# Recognition of DsrF by a helical minibinder

A tyrosine at the end of a helix marked the binding site on DsrF, an intracellular sulfur oxidation protein from Oceanospirillales. It offered both an aromatic face and a hydroxyl group to an 86-residue minibinder.

Target sequence: MASLCILSSHTPYGSTLVRDGIETLLVAASYDLDTALVALGPGILQLLKEQAPDALPGKNTSSMLMALELYGVESVYVCQEDLHEYGLTCEDLLIETKAIARSELAGLLSSFDHVLNF

Starting binder: SKPLRFIFEFAKDSNTDSPARFISNMLYVVAILIEDGEIEIAIKLLSRIIKLIYEKKEEDDDEIFDDLLEKAEDLKDFAEELLKNQ

In silico complex, binder last:
């Protein structure tokens, strides 16, 4: 089965790009593609569990992220250096994630058959 | 099947902004399925996308839905041709 990575690198504020990526990811997982999410830079902010509900475009983004495991998306990666730049740890995040070093990102992305950037 | 209803109902109820963008992203997923050789699965998703496009055309006469329908039908013709040549 082909693999698809959704690379989310844009802020969830003031744009629907993050939401578009999550929707694409959920549909792809629903049709049995091997899927993963990689959050970089401001894209990490979509994963914060302590954000006010009004902080993101669309009130249902948190519900979609919590549904990833139910849809079979078992791998959500975050850039470790970017996470630390925000003063965060994986325990601050809404869902279980795998922190990955920035130096390993290229190898990780190359391991997928397809990468869609949002 | 339960996850699929959630996604389509979610997109339908979101009041986002661009159902055209959702449809376009789903056509990307179709293209991936075709490339992977999952032709019958791709046609199943395409059928749901085409139904959604017709529903949006009933509500909105924006030409973007005509363009999306053309792309979806082209992918469907391509996928069906692949099945014939097995």
């Amino acid at each position: 089965m082909a693999s698809l990575c959704i690379l989310s690198s844009h802020t969830p504020y003031g744009s629907t790009l993050v939401r578009d990526g999550i929707e694409t990811l959920l549909v792809a997982a629903s049709y049995d593609l091997d899927t993963a999410l990689v959050a970089l830079g401001p894209g990490i902010l979509q994963l914060l569990k302590e954000q006010a509900p009004d902080a993101l475009p669309g009130k249902n983004t948190s519900s979609m992220l919590m549904a990833l495991e139910l849809y079979g998306v078992e791998s959500v990666y975050v850039c470790q250096e970017d996470l630390h730049e925000y003063g965060l740890t994986c325990e601050d995040l809404l869902i279980e994630t795998k922190a990955i070093a920035r130096s390993e990102l290229a190898g990780l992305l190359s391991s997928f058959d397809h990468v869609l950037n949002f | 099947s339960k996850p699929l209803r959630f996604i389509f109902e979610f997109a339908k109820d979101s009041n986002t902004d661009s159902p055209a963008r959702f449809i376009s992203n789903m056509l990307y997923v179709v293209a991936i399925l075709i490339e992977d050789g999952e032709i019958e699965i791709a046609i199943k998703l395409l059928s749901r996308i085409i139904k959604l496009i017709y529903e949006k055309k009933e509500e909105d006469d924006d030409e973007i839905f005509d363009d999306l329908l053309e792309k979806a039908e082209d992918l469907k013709d391509f996928a069906e041709e692949l099945l014939k040549n097995q």

All structures and effects described here were predicted by computation, and none was checked by experiment.

Initially, binder helix 1 lay against target Leu26, Val27, Met64 and Tyr71. Helix 2 ran from target Asp20 to a strand bearing His114, Leu116 and Phe118, while helix 3 met that distinctive tyrosine, target Tyr31. Each round mutated the template, the best binder so far, and was compared with it.

## Round 1: F10H, R21Y, L45Y

Together, F10H, R21Y and L45Y were expected to reduce affinity sharply. In the template, Phe10 touched target Met64, Arg21 bonded to target Thr16 and Asp20, and Leu45 met target Val27 and Tyr31. Tyrosine could not reproduce the arginine's salt bridge, but the variant had no reliable modelled placement, leaving the cause unresolved.

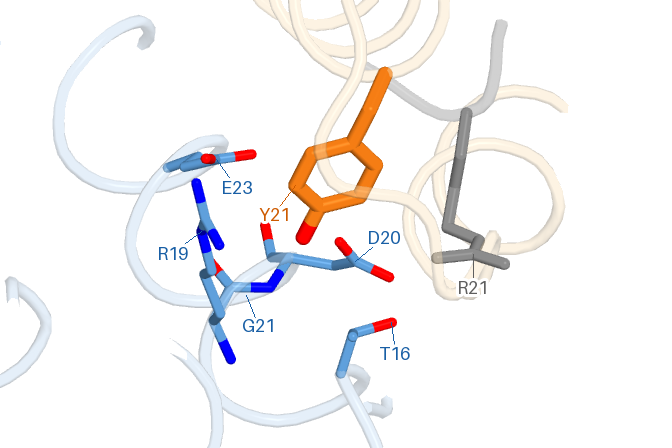
R21Y laid onto the template's pose near target Thr16, Arg19 and Asp20, with the old side chain gray, the new one orange and target residues blue. In every panel, a dashed line is a polar contact in that particular model; only those that persist from model to model count as bonds in the text.

## Round 2: E38K

E38K was expected to enhance affinity and entered the template. This binder loop position exchanged contact with target Met1 for a hydrogen bond to the backbone of target Asp32. Lysine can donate such a bond whereas glutamate cannot, which probably outweighed the lost packing of binder Phe6 against target Tyr71.

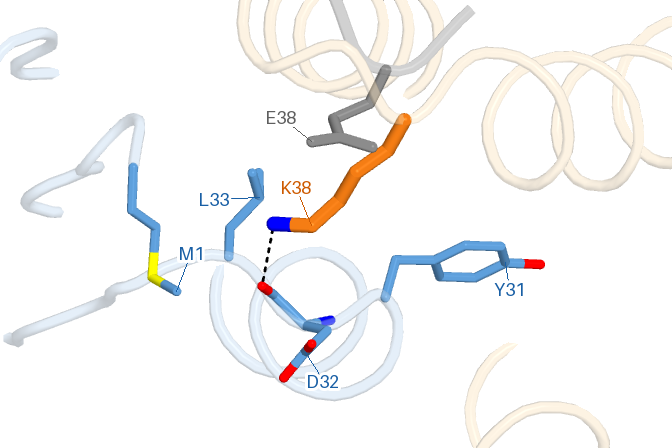
E38K beside target Met1 and Asp32.

## Round 3: N25D, E35Q, L45V

Reduced affinity was predicted for N25D, E35Q and L45V. The positions kept their respective target partners, Phe118, His114 and Tyr31, but binder Arg21 and Lys38 lost their polar bonds to the target. The new aspartate, a helical turn from Arg21, may have diverted that arginine, although its effect was not isolated.

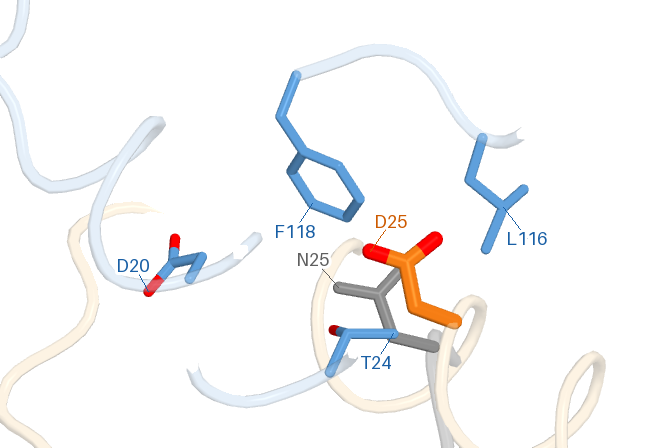
N25D near target Asp20, Thr24 and Phe118.

## Round 4: R21K, K38Y

R21K with K38Y was expected to reduce affinity greatly. Binder Arg21 had engaged target Thr16 and Asp20, and binder Lys38 the backbone of target Asp32; their replacements could not be placed with confidence. Lysine preserves arginine's charge without its broad hydrogen-bonding group, a possible shortcoming, but either mutation could have been responsible.

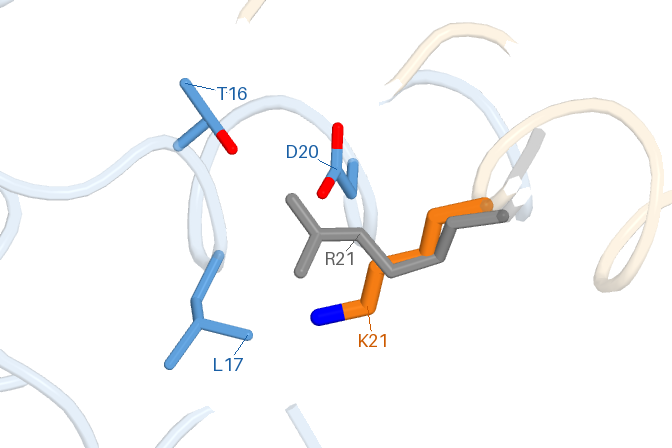
R21K beside target Thr16 and Asp20.

## Round 5: F6L

F6L left predicted affinity essentially unchanged and was not retained. Binder Phe6 had only grazed target Tyr71, and leucine found no lasting partner, so the ring apparently contributed little.

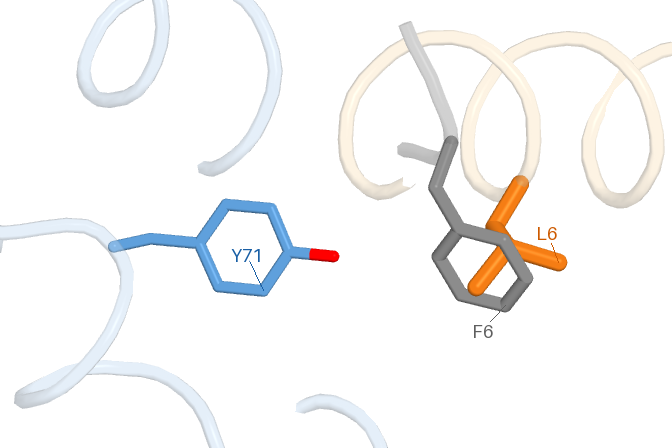
F6L near target Tyr71.

## Round 6: D13M, I32T, K38A

A steep reduction in affinity was expected from D13M, I32T and K38A. Binder Asp13 had scarcely reached target Lys59, whereas binder Ile32 had nestled among target Leu4, Leu33 and His114. Threonine offered less nonpolar surface there, and alanine could not make the lysine's hydrogen bond. With the variant's placement uncertain, both explanations remained tentative.

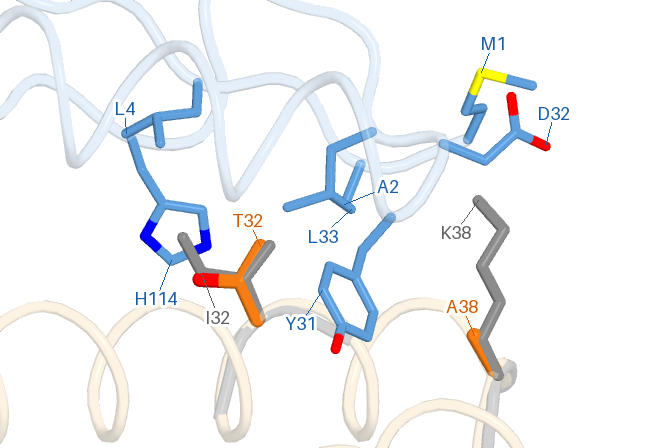
I32T and K38A laid onto the template's pose near target Leu4, Asp32, Leu33 and His114.

## Round 7: L45Y, R48P

Pairing L45Y with R48P was expected to reduce affinity severely. Binder position 45 switched from target Tyr31 to Val27, position 48 lost its faint contact with Tyr31, and binder Arg21 lost its bond to target Thr16. Either the bulky ring or a helix-breaking proline could have disturbed helix 3.

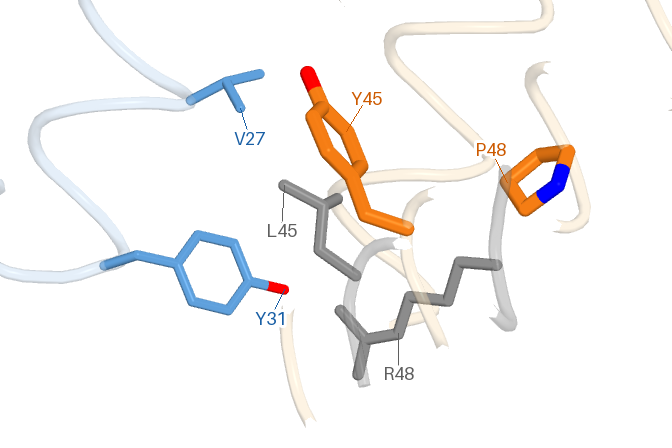
L45Y and R48P beside target Val27 and Tyr31.

## Round 8: S1N, L4A, K44D

S1N, L4A and K44D were expected to enhance affinity, and all were carried forward. Binder Asp44 formed a hydrogen bond to target Tyr31, where lysine had made no persistent contact. Binder Ala4 kept leucine's contact with target Ser30 but released Tyr31, and position 1 remained unengaged. A carboxylate suits a tyrosine hydroxyl, making that bond a plausible contributor, though the gain belonged to the whole set.

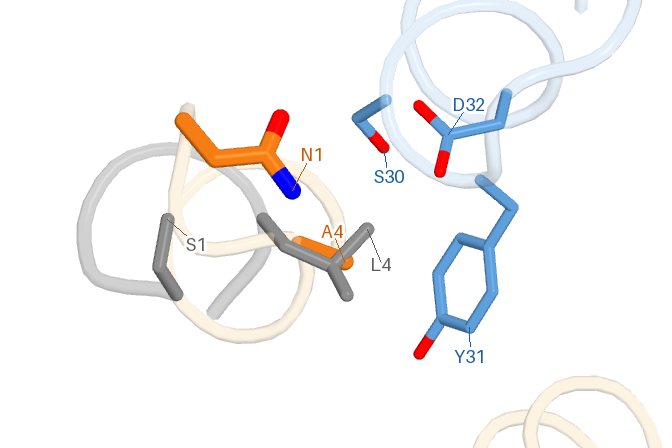
L4A and S1N with target Ser30, Tyr31 and Asp32.

## Round 9: I32H

I32H alone brought a large predicted reduction in affinity. Histidine still met target Leu33 and His114 but lost isoleucine's contact with target Leu4. This largely nonpolar patch seemed to prefer an aliphatic partner, consistent with the earlier threonine variant.

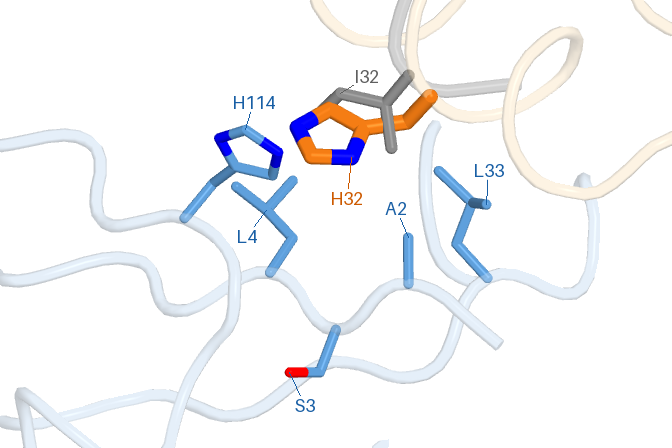
I32H among target Leu4, Leu33 and His114.

## Round 10: D36E, I41D

Enhanced affinity was expected from D36E and I41D, which both joined the template. Binder position 36 left target Met1 and Ala2 for target Leu33, while position 41 stayed against target Tyr31. Binder Lys38 also settled against target Leu33, surrendering its backbone hydrogen bond. The contacts did not readily explain the gain, especially as Glu36 approached the like charge of target Asp113.

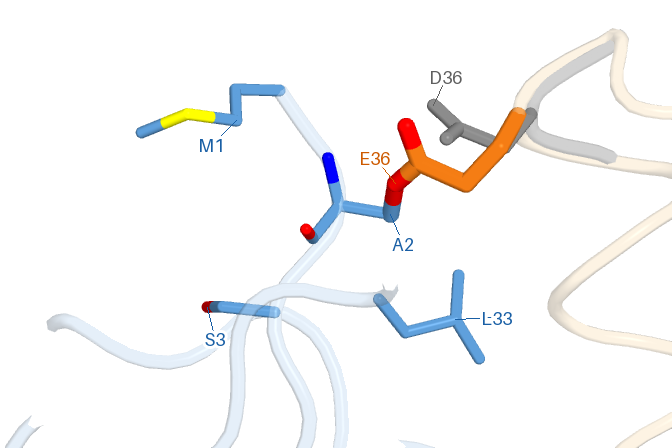
D36E near target Met1, Ala2 and Leu33.

## Round 11: P3K, I7V

P3K and I7V were expected to leave affinity about the same, so the template stood. Unlike proline, binder Lys3 touched target Ser30 and Tyr71 and formed a salt bridge with target Asp32, but binder Lys2 lost contact with Tyr71. Binder Val7 preserved isoleucine's contacts with target Leu26, Val27, Ser30 and Tyr71.

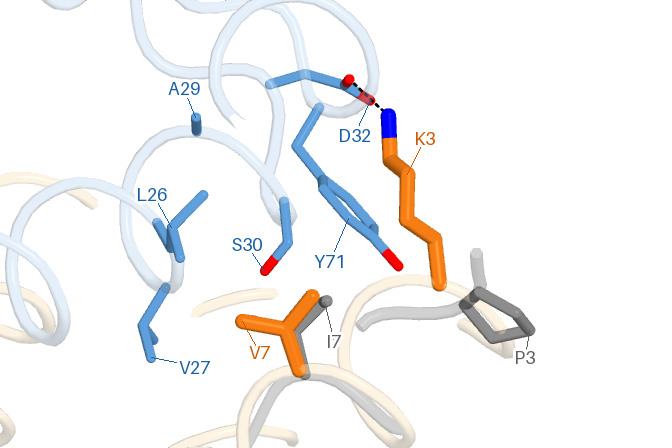
I7V and P3K beside target Leu26, Val27, Asp32 and Tyr71.

## Round 12: F8Y, F10W, L33H

With F8Y, F10W and L33H, predicted affinity fell steeply. The binder shifted, its position 10 moving from target Asn60 and Met64 to Glu23 and Val27, and position 8 losing a marginal contact with Val27. Binder His33 kept leucine's target partners, Tyr31 and Leu33, and added a hydrogen bond to the Tyr31 backbone. Extra bulk or misplaced polarity may have forced the shift.

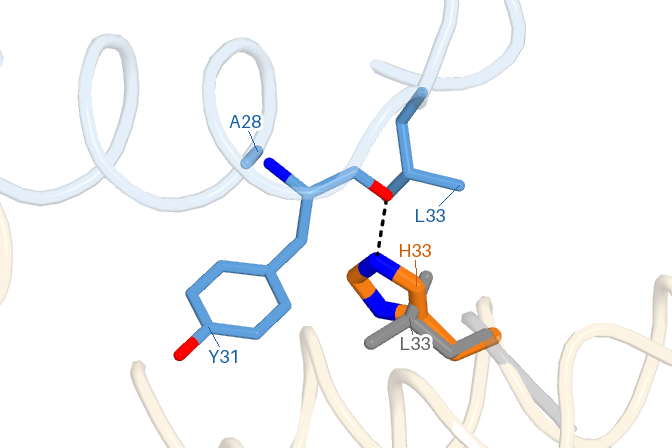
Binder L33H near target Ala28, Tyr31 and Leu33.

## Round 13: S18A

No appreciable change in affinity was expected from S18A, which was set aside. Neither serine nor alanine at this binder loop position held contact with the target.

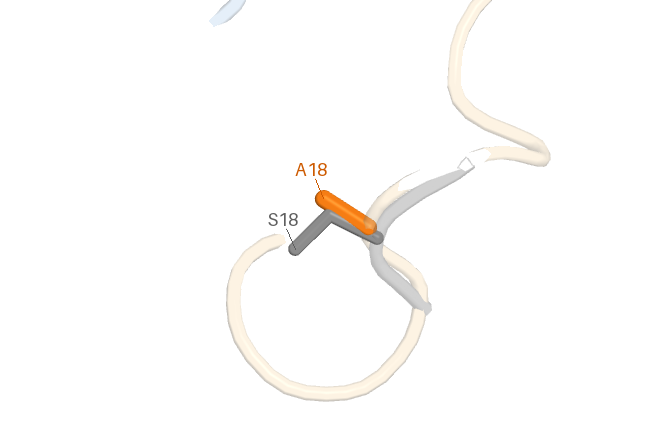
S18A, with no target residue near enough to draw.

## Round 14: P3K, A11V, E35K

P3K, A11V and E35K were jointly neutral for predicted affinity and were not adopted. Binder Lys3 again paired with target Asp32, and Val11 reached beyond target Glu23 to Leu26 and Val27. However, binder Lys35 merely touched target His114, to which binder Glu35 and Tyr28 had both been hydrogen-bonded. Losing those bonds may have offset the added packing.

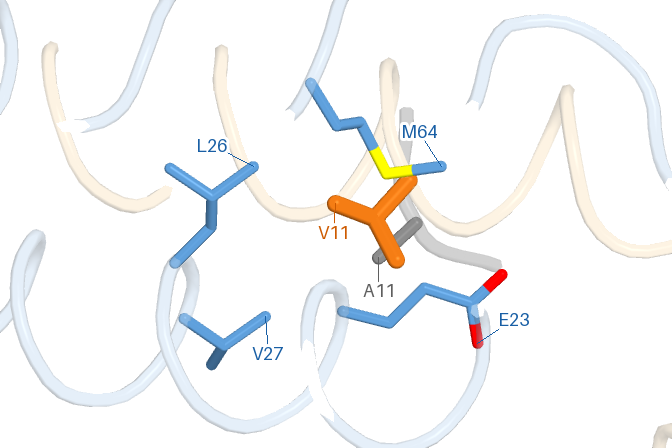
A11V near target Glu23, Leu26 and Val27.

## Round 15: L45W

L45W was expected to reduce affinity markedly. Tryptophan retained leucine's contacts with target Val27 and Tyr31, yet binder Ala4 and Ile7 left target Ser30, and binder Lys2 left target Tyr71. The large ring probably unseated helix 1. Variants carrying tyrosine or valine here had also fared worse, albeit alongside other mutations, suggesting that leucine's size and shape suited the site.

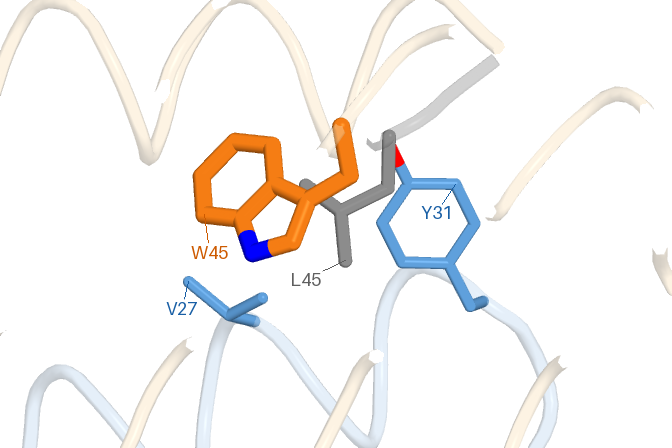
L45W beside target Val27 and Tyr31.

## Round 16: P3K

By itself, P3K was expected to have little effect on affinity, and the template was kept. Replacing the unengaged proline again brought contacts with target Ser30, Asp32 and Tyr71 while binder Lys2 left Tyr71. The salt bridge may only have repaid that loss and the cost of shedding water.

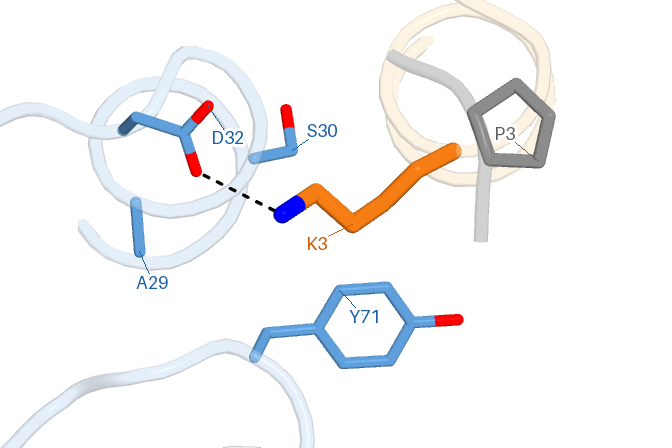
P3K near target Ser30, Asp32 and Tyr71.

## Round 17: P3K, R5K

Combining P3K with R5K likewise left expected affinity level, and neither was retained. Binder Lys3 once more paired with target Asp32 and replaced Lys2 against target Tyr71. Binder position 5 made no sustained contact as either arginine or lysine.

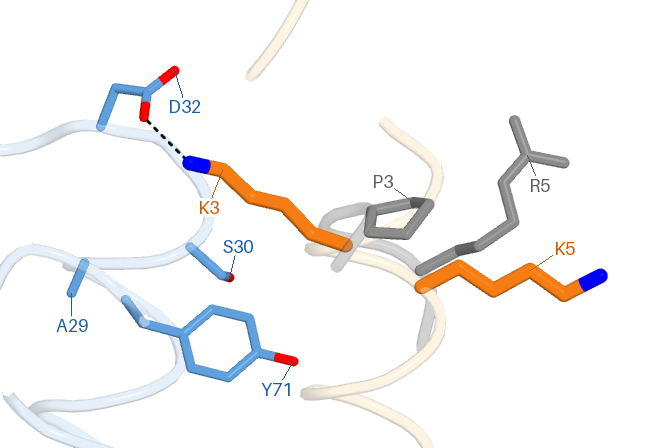
P3K and R5K with target Ser30, Asp32 and Tyr71.

## The resulting binder

The best design came from round 10 and carried S1N, L4A, D36E, E38K, I41D and K44D. It was expected to have much higher affinity than the starting binder, and its interface was modelled with confidence.

Final binder: NKPARFIFEFAKDSNTDSPARFISNMLYVVAILIEEGKIEDAIDLLSRIIKLIYEKKEEDDDEIFDDLLEKAEDLKDFAEELLKNQ

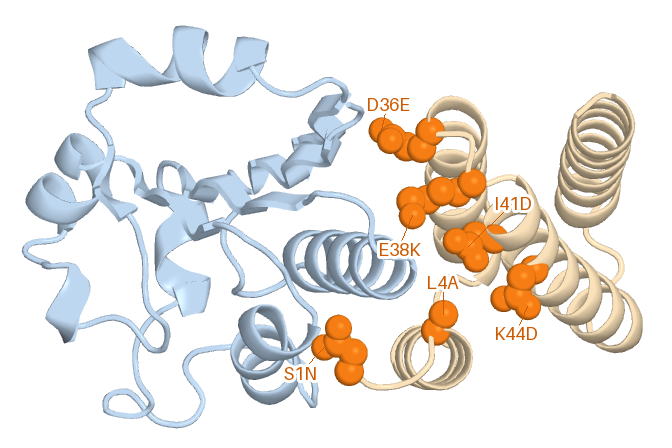
The final complex, with the target pale blue, the binder pale orange and side chains that differ from the start as orange spheres.

## What DsrF asked of a binder

The predictions favored an aliphatic core, most clearly binder Ile32 against target Leu4, Leu33 and His114, and binder Leu45 against target Val27 and Tyr31. Binder Ile7, Phe10, Met26, Val29 and Leu33 extended this nonpolar surface, though none was tested alone.

Around the core, they favored lysine over glutamate at binder position 38 and, within combined mutations, Asp41 and Asp44 beside target Tyr31. Every template also kept binder Arg21, the partner of target Thr16 and Asp20.

The changes to avoid were a polar residue at binder position 32, a large aromatic at 45 and, less certainly, replacement of Arg21 or a proline in helix 3. An extra salt bridge from binder position 3 brought no predicted benefit.